Q: How does a small protein grip a site that mixes exposed strand backbone, hydrophobic side chains and charged loops? The target is a DUF2171 domain-containing protein from Chloroflexota, and the binder is a 76-residue minibinder.

Target: MRESNQVMEEKIMVDGRIHLPKPNPAPQEIQRGMKVMSSDGREVGFVAAVIIQKETDSVTHILLGHIPVTPDYRRIPVTLVENVDEDTVFLNIIHQAVDKLAVHQPD

Starting binder: GLGPNEEEYFWYYLELEDGSVYNVVVISNGEIYIRRVGVPPRMRRVRFSELPPEVRELLLREVRYDAYVLSLIFRQ

A model of the two together, with the target as the first chain:
Amino acid sequence: MRESNQVMEEKIMVDGRIHLPKPNPAPQEIQRGMKVMSSDGREVGFVAAVIIQKETDSVTHILLGHIPVTPDYRRIPVTLVENVDEDTVFLNIIHQAVDKLAVHQPD
Amino acid sequence: GLGPNEEEYFWYYLELEDGSVYNVVVISNGEIYIRRVGVPPRMRRVRFSELPPEVRELLLREVRYDAYVLSLIFRQ
Repeated sequence: MRESNQVMEEKIMVDGRIHLPKPNPAPQEIQRGMKVMSSDGREVGFVAAVIIQKETDSVTHILLGHIPVTPDYRRIPVTLVENVDEDTVFLNIIHQAVDKLAVHQPD
Repeated sequence: GLGPNEEEYFWYYLELEDGSVYNVVVISNGEIYIRRVGVPPRMRRVRFSELPPEVRELLLREVRYDAYVLSLIFRQ
């Protein structure tokens, strides 16, 4: 029988990686610091954080960080993630569309 | 800003000089969690002052230009 905390870690975070909700064959996993690439091949930033919806315990957005690091992030809905490899998150939108995503500012 | 049922998770993968690795999570509600990677898998809640000194130093270095995360850390 699995512990509830172990199941929670496997659902959301395992060894510092966040599990993105995606259909089979395998859930995509991201780690802070992975570069983020637009569909037109531009590096638009890096994975800084995620937004979790408490009611569902699910990741809804990636917070896109900038280089150099600033307190401003952009909210990338996880539906815009095309693919994830070992060190890169690939988006299904071009870099100009990334610039129009909501800016996430702390309260 | 955040919706009422949203939380931001800022997580850090911090490697110490001895090769040990820690995962630290700073959550927008002010909570901080830590675990040692490769050692029994439960994250535990800690205050910032309870972080091992080397982990604390590395975390501050990592977030040194992020005023928002610094404000979460020092909310304690």

A: It has to satisfy backbone hydrogen bonds and cover nonpolar surface without stranding charges. Here the binder's first strand pairs with the target's V50 and I52. All structures and changes in binding are computed, not measured.

Q: What does Y68→E do in the binder's second helix?

A: Predicted binding is unchanged. Glutamate rests against the target's P106 as tyrosine does, so the ring seems dispensable. The starting binder remains the working design.

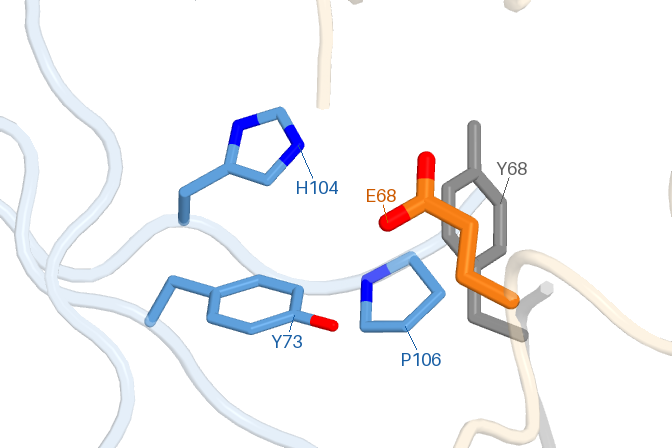
Y68→E near the target's Y73, H104 and P106, with the old side chain gray, the new one orange and target residues blue. Only one of the repeated predictions is pictured each time, with dashes for its possible hydrogen bonds; only those that persist from model to model count as bonds in the text.

Q: And Y33→W/Y68→E, which also alters the third strand?

A: Predicted affinity increases, and this becomes the working design. Since Y68→E alone is neutral, tryptophan probably makes the difference, though neither residue at 33 touches the target steadily. The effect may be indirect: binder Y9 replaces W11 against the target's M13, and binder R35 gains a hydrogen bond to the backbone of target D15.

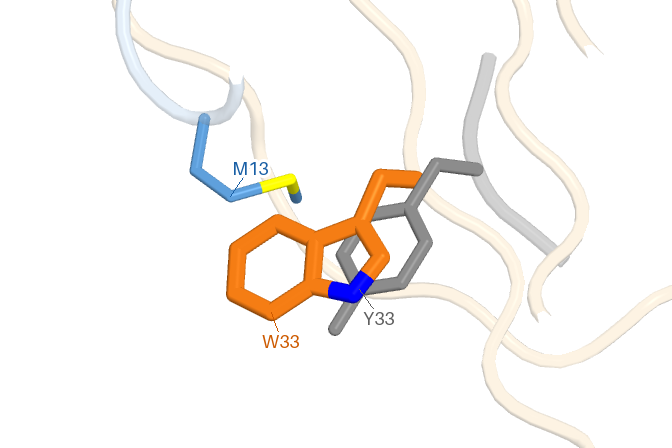
Y33→W beside the target's M13.

Q: What about R35→K in that same strand?

A: Predicted binding is weaker. Arginine lies against the target's D15 and bonds to its backbone, whereas lysine only grazes target E9, and the binder shifts position. Charge alone apparently cannot replace arginine's reach and hydrogen-bonding geometry.

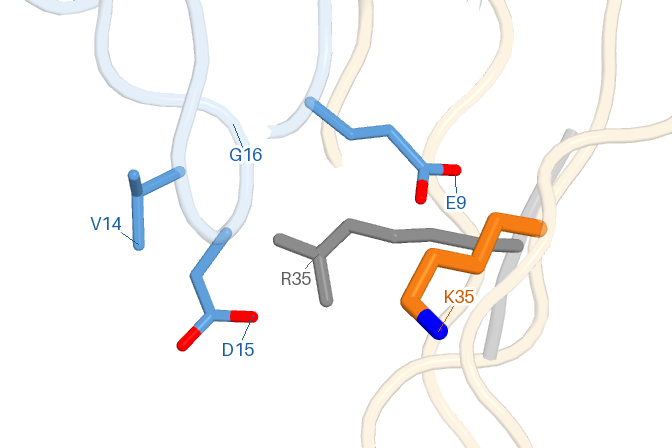
R35→K with the target's E9, V14, D15 and G16.

Q: How does R42→V/A67→P, in a loop and the second helix, fare?

A: The pair is predicted to be deleterious. Either residue at 42 just brushes the target's V14. Proline adds contact with target P71, but binder E62 loses its salt bridge to target R32. This design alone cannot separate the two mutations.

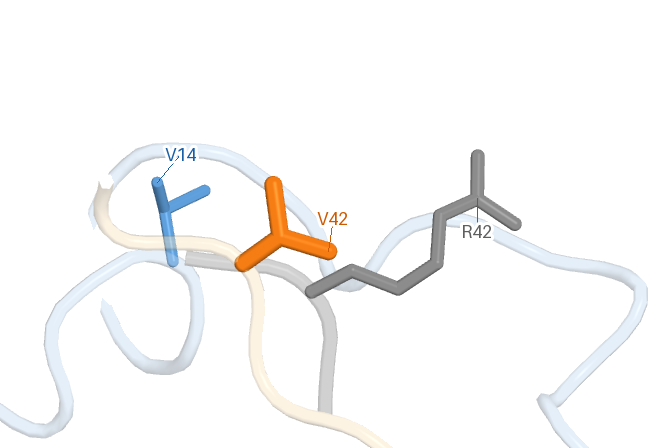
R42→V beside the target's V14.

Q: And E62→N in the first helix?

A: Predicted affinity is lower. Glutamate forms that salt bridge with the target's R32, while the shorter, uncharged asparagine finds no lasting partner. Losing the charge pair is the likely cost.

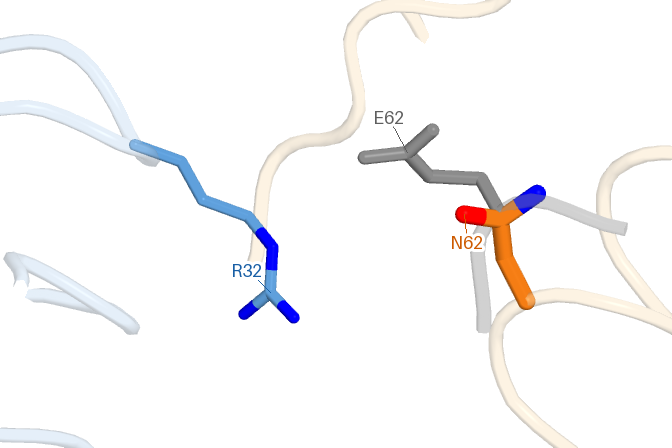
E62→N with the target's R32.

Q: What follows from Y65→R, in the loop before the second helix?

A: Predicted binding is reduced. Tyrosine only skims the target's V69, and arginine makes no stable contact. Binder W11 also loses its packing against target I30, R32 and A49, so tyrosine may help hold the binder's surface in shape.

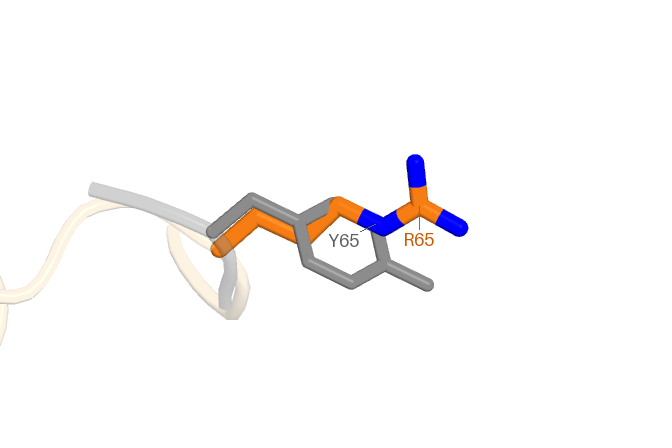
Y65→R, with no target residue near enough to draw.

Q: What about E7→D/E68→I, in the first strand and second helix?

A: Predicted affinity decreases sharply. Binder E7 pairs backbones with the target's I52 and leans on its K54, while binder E68 meets target P106. With both replaced, the complex has no reliable predicted arrangement. Aspartate generally suits strands poorly, but either mutation could be responsible.

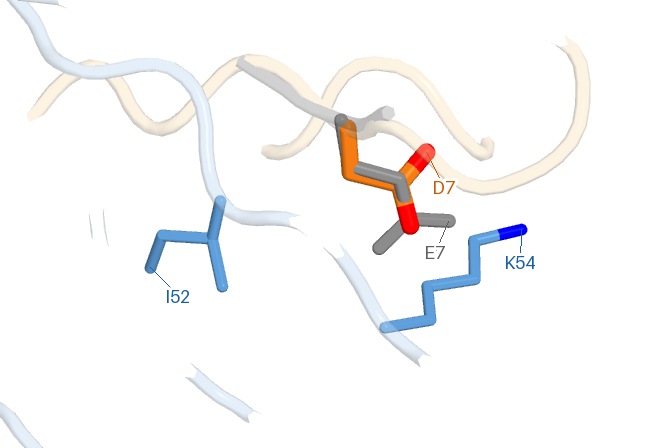
E7→D with the target's I52 and K54.

Q: And R42→V by itself?

A: It is predicted to be neutral, so the working design keeps arginine. Only a glancing contact with the target's V14 disappears. That points to A67→P as the liability in the earlier pair, perhaps through altered backbone geometry.

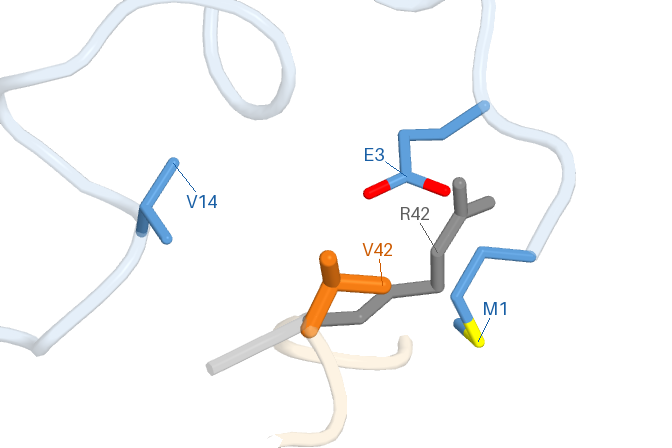
R42→V with the target's M1, E3 and V14.

Q: How about the neighboring loop mutation, P41→V?

A: Predicted binding is weaker. Proline sits against the target's D15, while valine merely grazes target E9, and binder R35 loses its bond to the D15 backbone. Proline's rigidity may keep this region aligned.

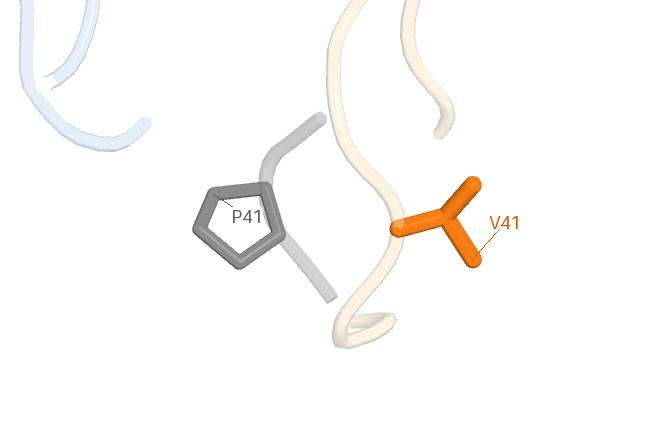
P41→V, with the old binder overlaid on the new pose and no target residue near enough to draw.

Q: What does L2→Y do at the amino terminus?

A: Predicted affinity is much lower. Leucine nestles against the target's I51 and H104, but with tyrosine the binder has no dependable placement. A larger, rigid ring with a polar tip may not fit there.

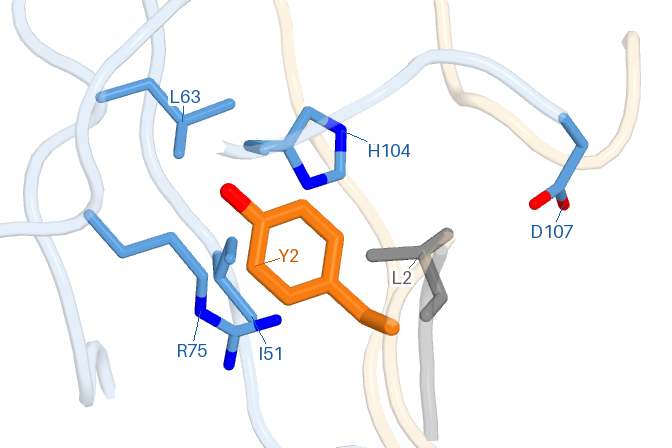
L2→Y overlaid on the earlier pose, with the target's I51, L63, R75, H104 and D107.

Q: And E68→H?

A: Predicted binding is essentially unchanged, and glutamate stays. Histidine also rests on the target's P106, a contact that seems to tolerate quite different side chains.

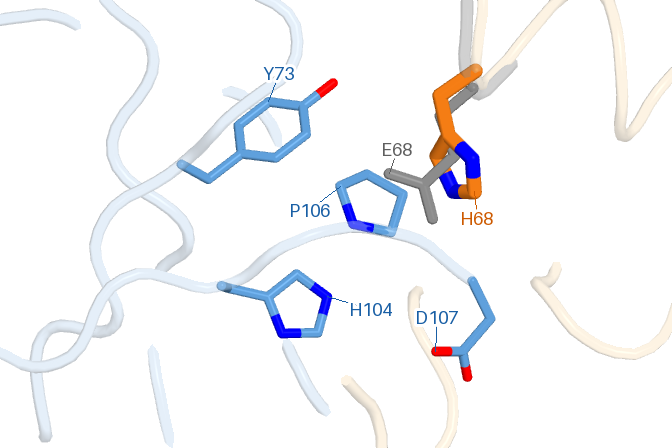
E68→H with the target's Y73, H104, P106 and D107.

Q: What happens with E8→V in the first strand?

A: Predicted binding is much stronger, making this the working design. Glutamate touches the target's L63 and hydrogen-bonds to its H104. Valine keeps only the L63 contact, but it favors strands and probably spares the cost of burying a charge beside leucine. Binder E68 now bonds to target H104, binder D66 settles against target Y73, and the backbone of binder L2 bonds to target D107.

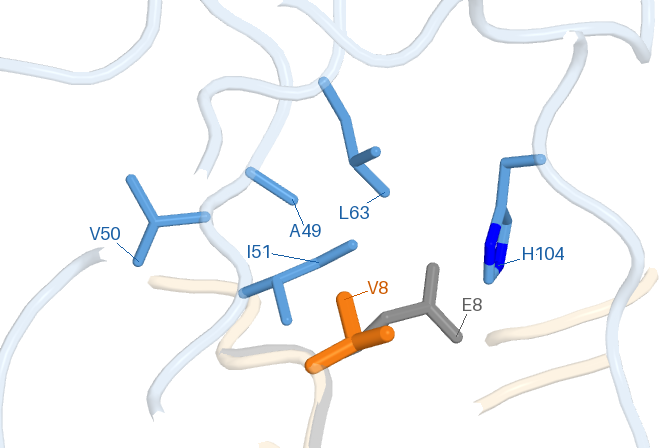
E8→V with the target's A49, V50, I51, L63 and H104.

Q: And W11→P, further along that strand?

A: Predicted binding is improved, and proline is carried into the working design. Tryptophan spreads over the target's I18, I30, Q31, R32, V47, A49 and V50, while proline reaches only I18 and R32. Binder R35 also approaches the like-charged target R17. These contacts do not explain the gain, though proline might fix the backbone in a useful shape.

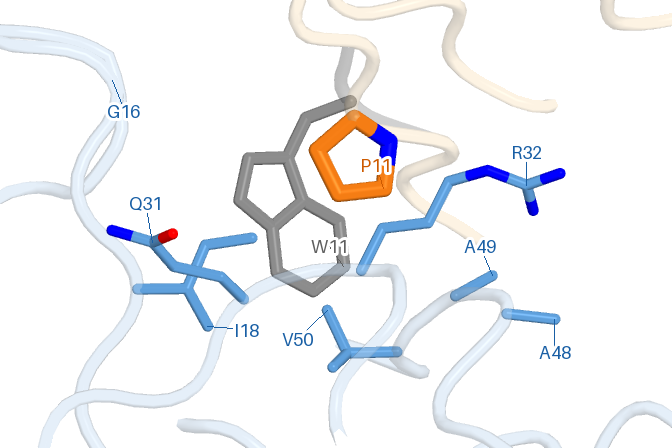
W11→P with the target's G16, I18, Q31, R32, A48, A49 and V50.

Q: What about F10→M next door?

A: Predicted affinity decreases steeply. Both residues touch the target's A49, but binder D66 no longer packs against target Y73. A flat, rigid ring may fill this space and support its neighbors better than flexible methionine.

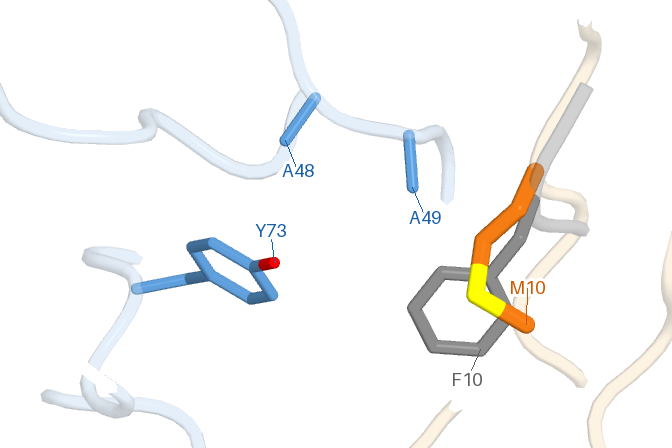
F10→M with the target's A48, A49 and Y73.

Q: And P4→I in the amino-terminal loop?

A: The mutation is predicted to be neutral and is not kept. Proline hardly reaches the target's K54. Isoleucine's backbone forms a hydrogen bond to it, with no evident net benefit.

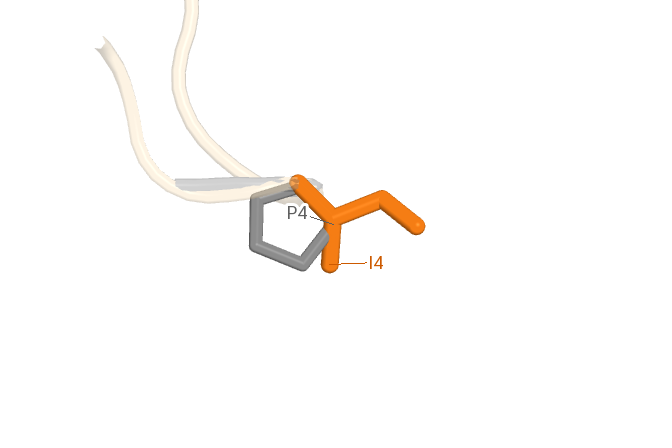
P4→I, with no target residue near enough to draw.

Q: How does E68→R fare?

A: Predicted binding is greatly reduced. Glutamate bonds to the target's H104 and packs against H104 and P106. Arginine instead turns to target P71 and Y73, bonding to both, while binder D66 loses its packing on Y73. Since tyrosine and histidine are tolerated in earlier designs, the trouble may be this redirection more than the missing negative charge.

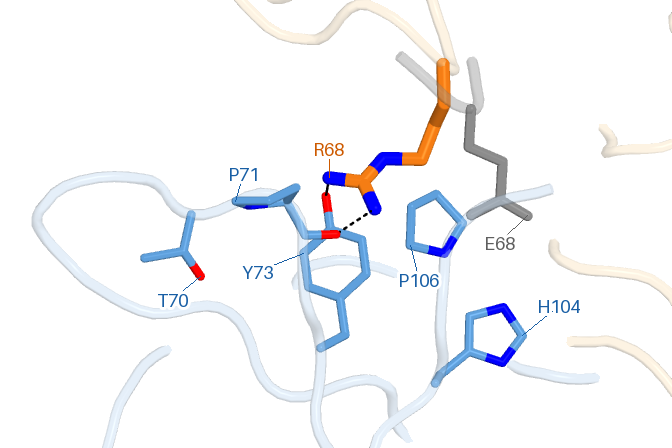
E68→R with the target's T70, P71, Y73, H104 and P106.

Q: And E7→Q/R42→K?

A: Predicted affinity stays about level, so the working design stands. Glutamine preserves the backbone pairing with the target's I52 and the contact with its K54. Lysine gives up the salt bridge that R42 now makes with target E9 and only brushes target V14. Neither original side chain looks essential.

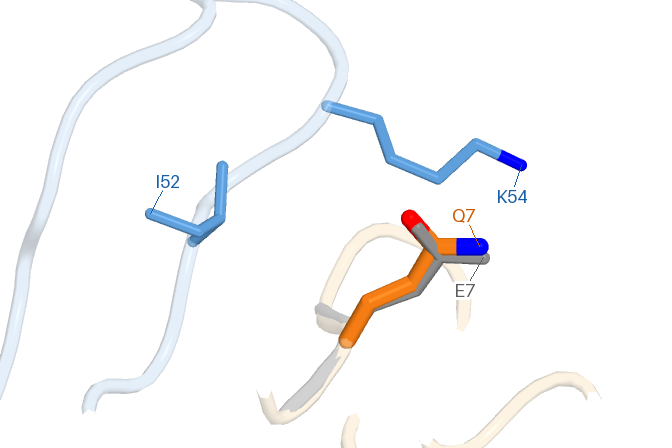
E7→Q with the target's I52 and K54.

Q: Which design is best overall?

A: The one carrying E8→V/W11→P/Y33→W/Y68→E. Its interface is confidently modelled, and predicted binding is far stronger than at the start.

Its sequence: GLGPNEEVYFPYYLELEDGSVYNVVVISNGEIWIRRVGVPPRMRRVRFSELPPEVRELLLREVRYDAEVLSLIFRQ

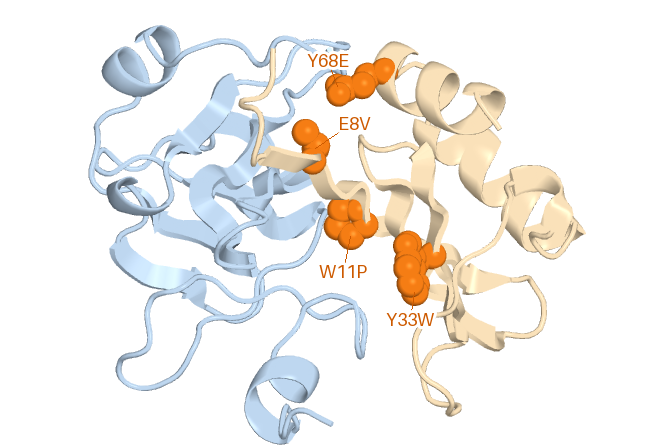
The final complex, with the target pale blue, the binder pale orange and side chains that differ from the start as orange spheres.

Q: What does this target want from a binder?

A: The predictions favor a strand whose positions 7 and 9 pair with the target's I52 and V50, with a small hydrophobic residue at 8 against target L63, an aromatic ring at 10 over target A49, and proline at 11. Around it, they favor binder L2 by target H104, W33 by target M13, R35 and P41 toward target D15, an acid at 62 facing target R32, and tyrosine at 65. Binder positions 4 and 42 look more forgiving.

They disfavor tyrosine at binder position 2, glutamate at 8, methionine at 10, lysine at 35, arginine at 65 or 68, and probably proline at 67. Fit and backbone shape appear to matter more than simply adding contacts.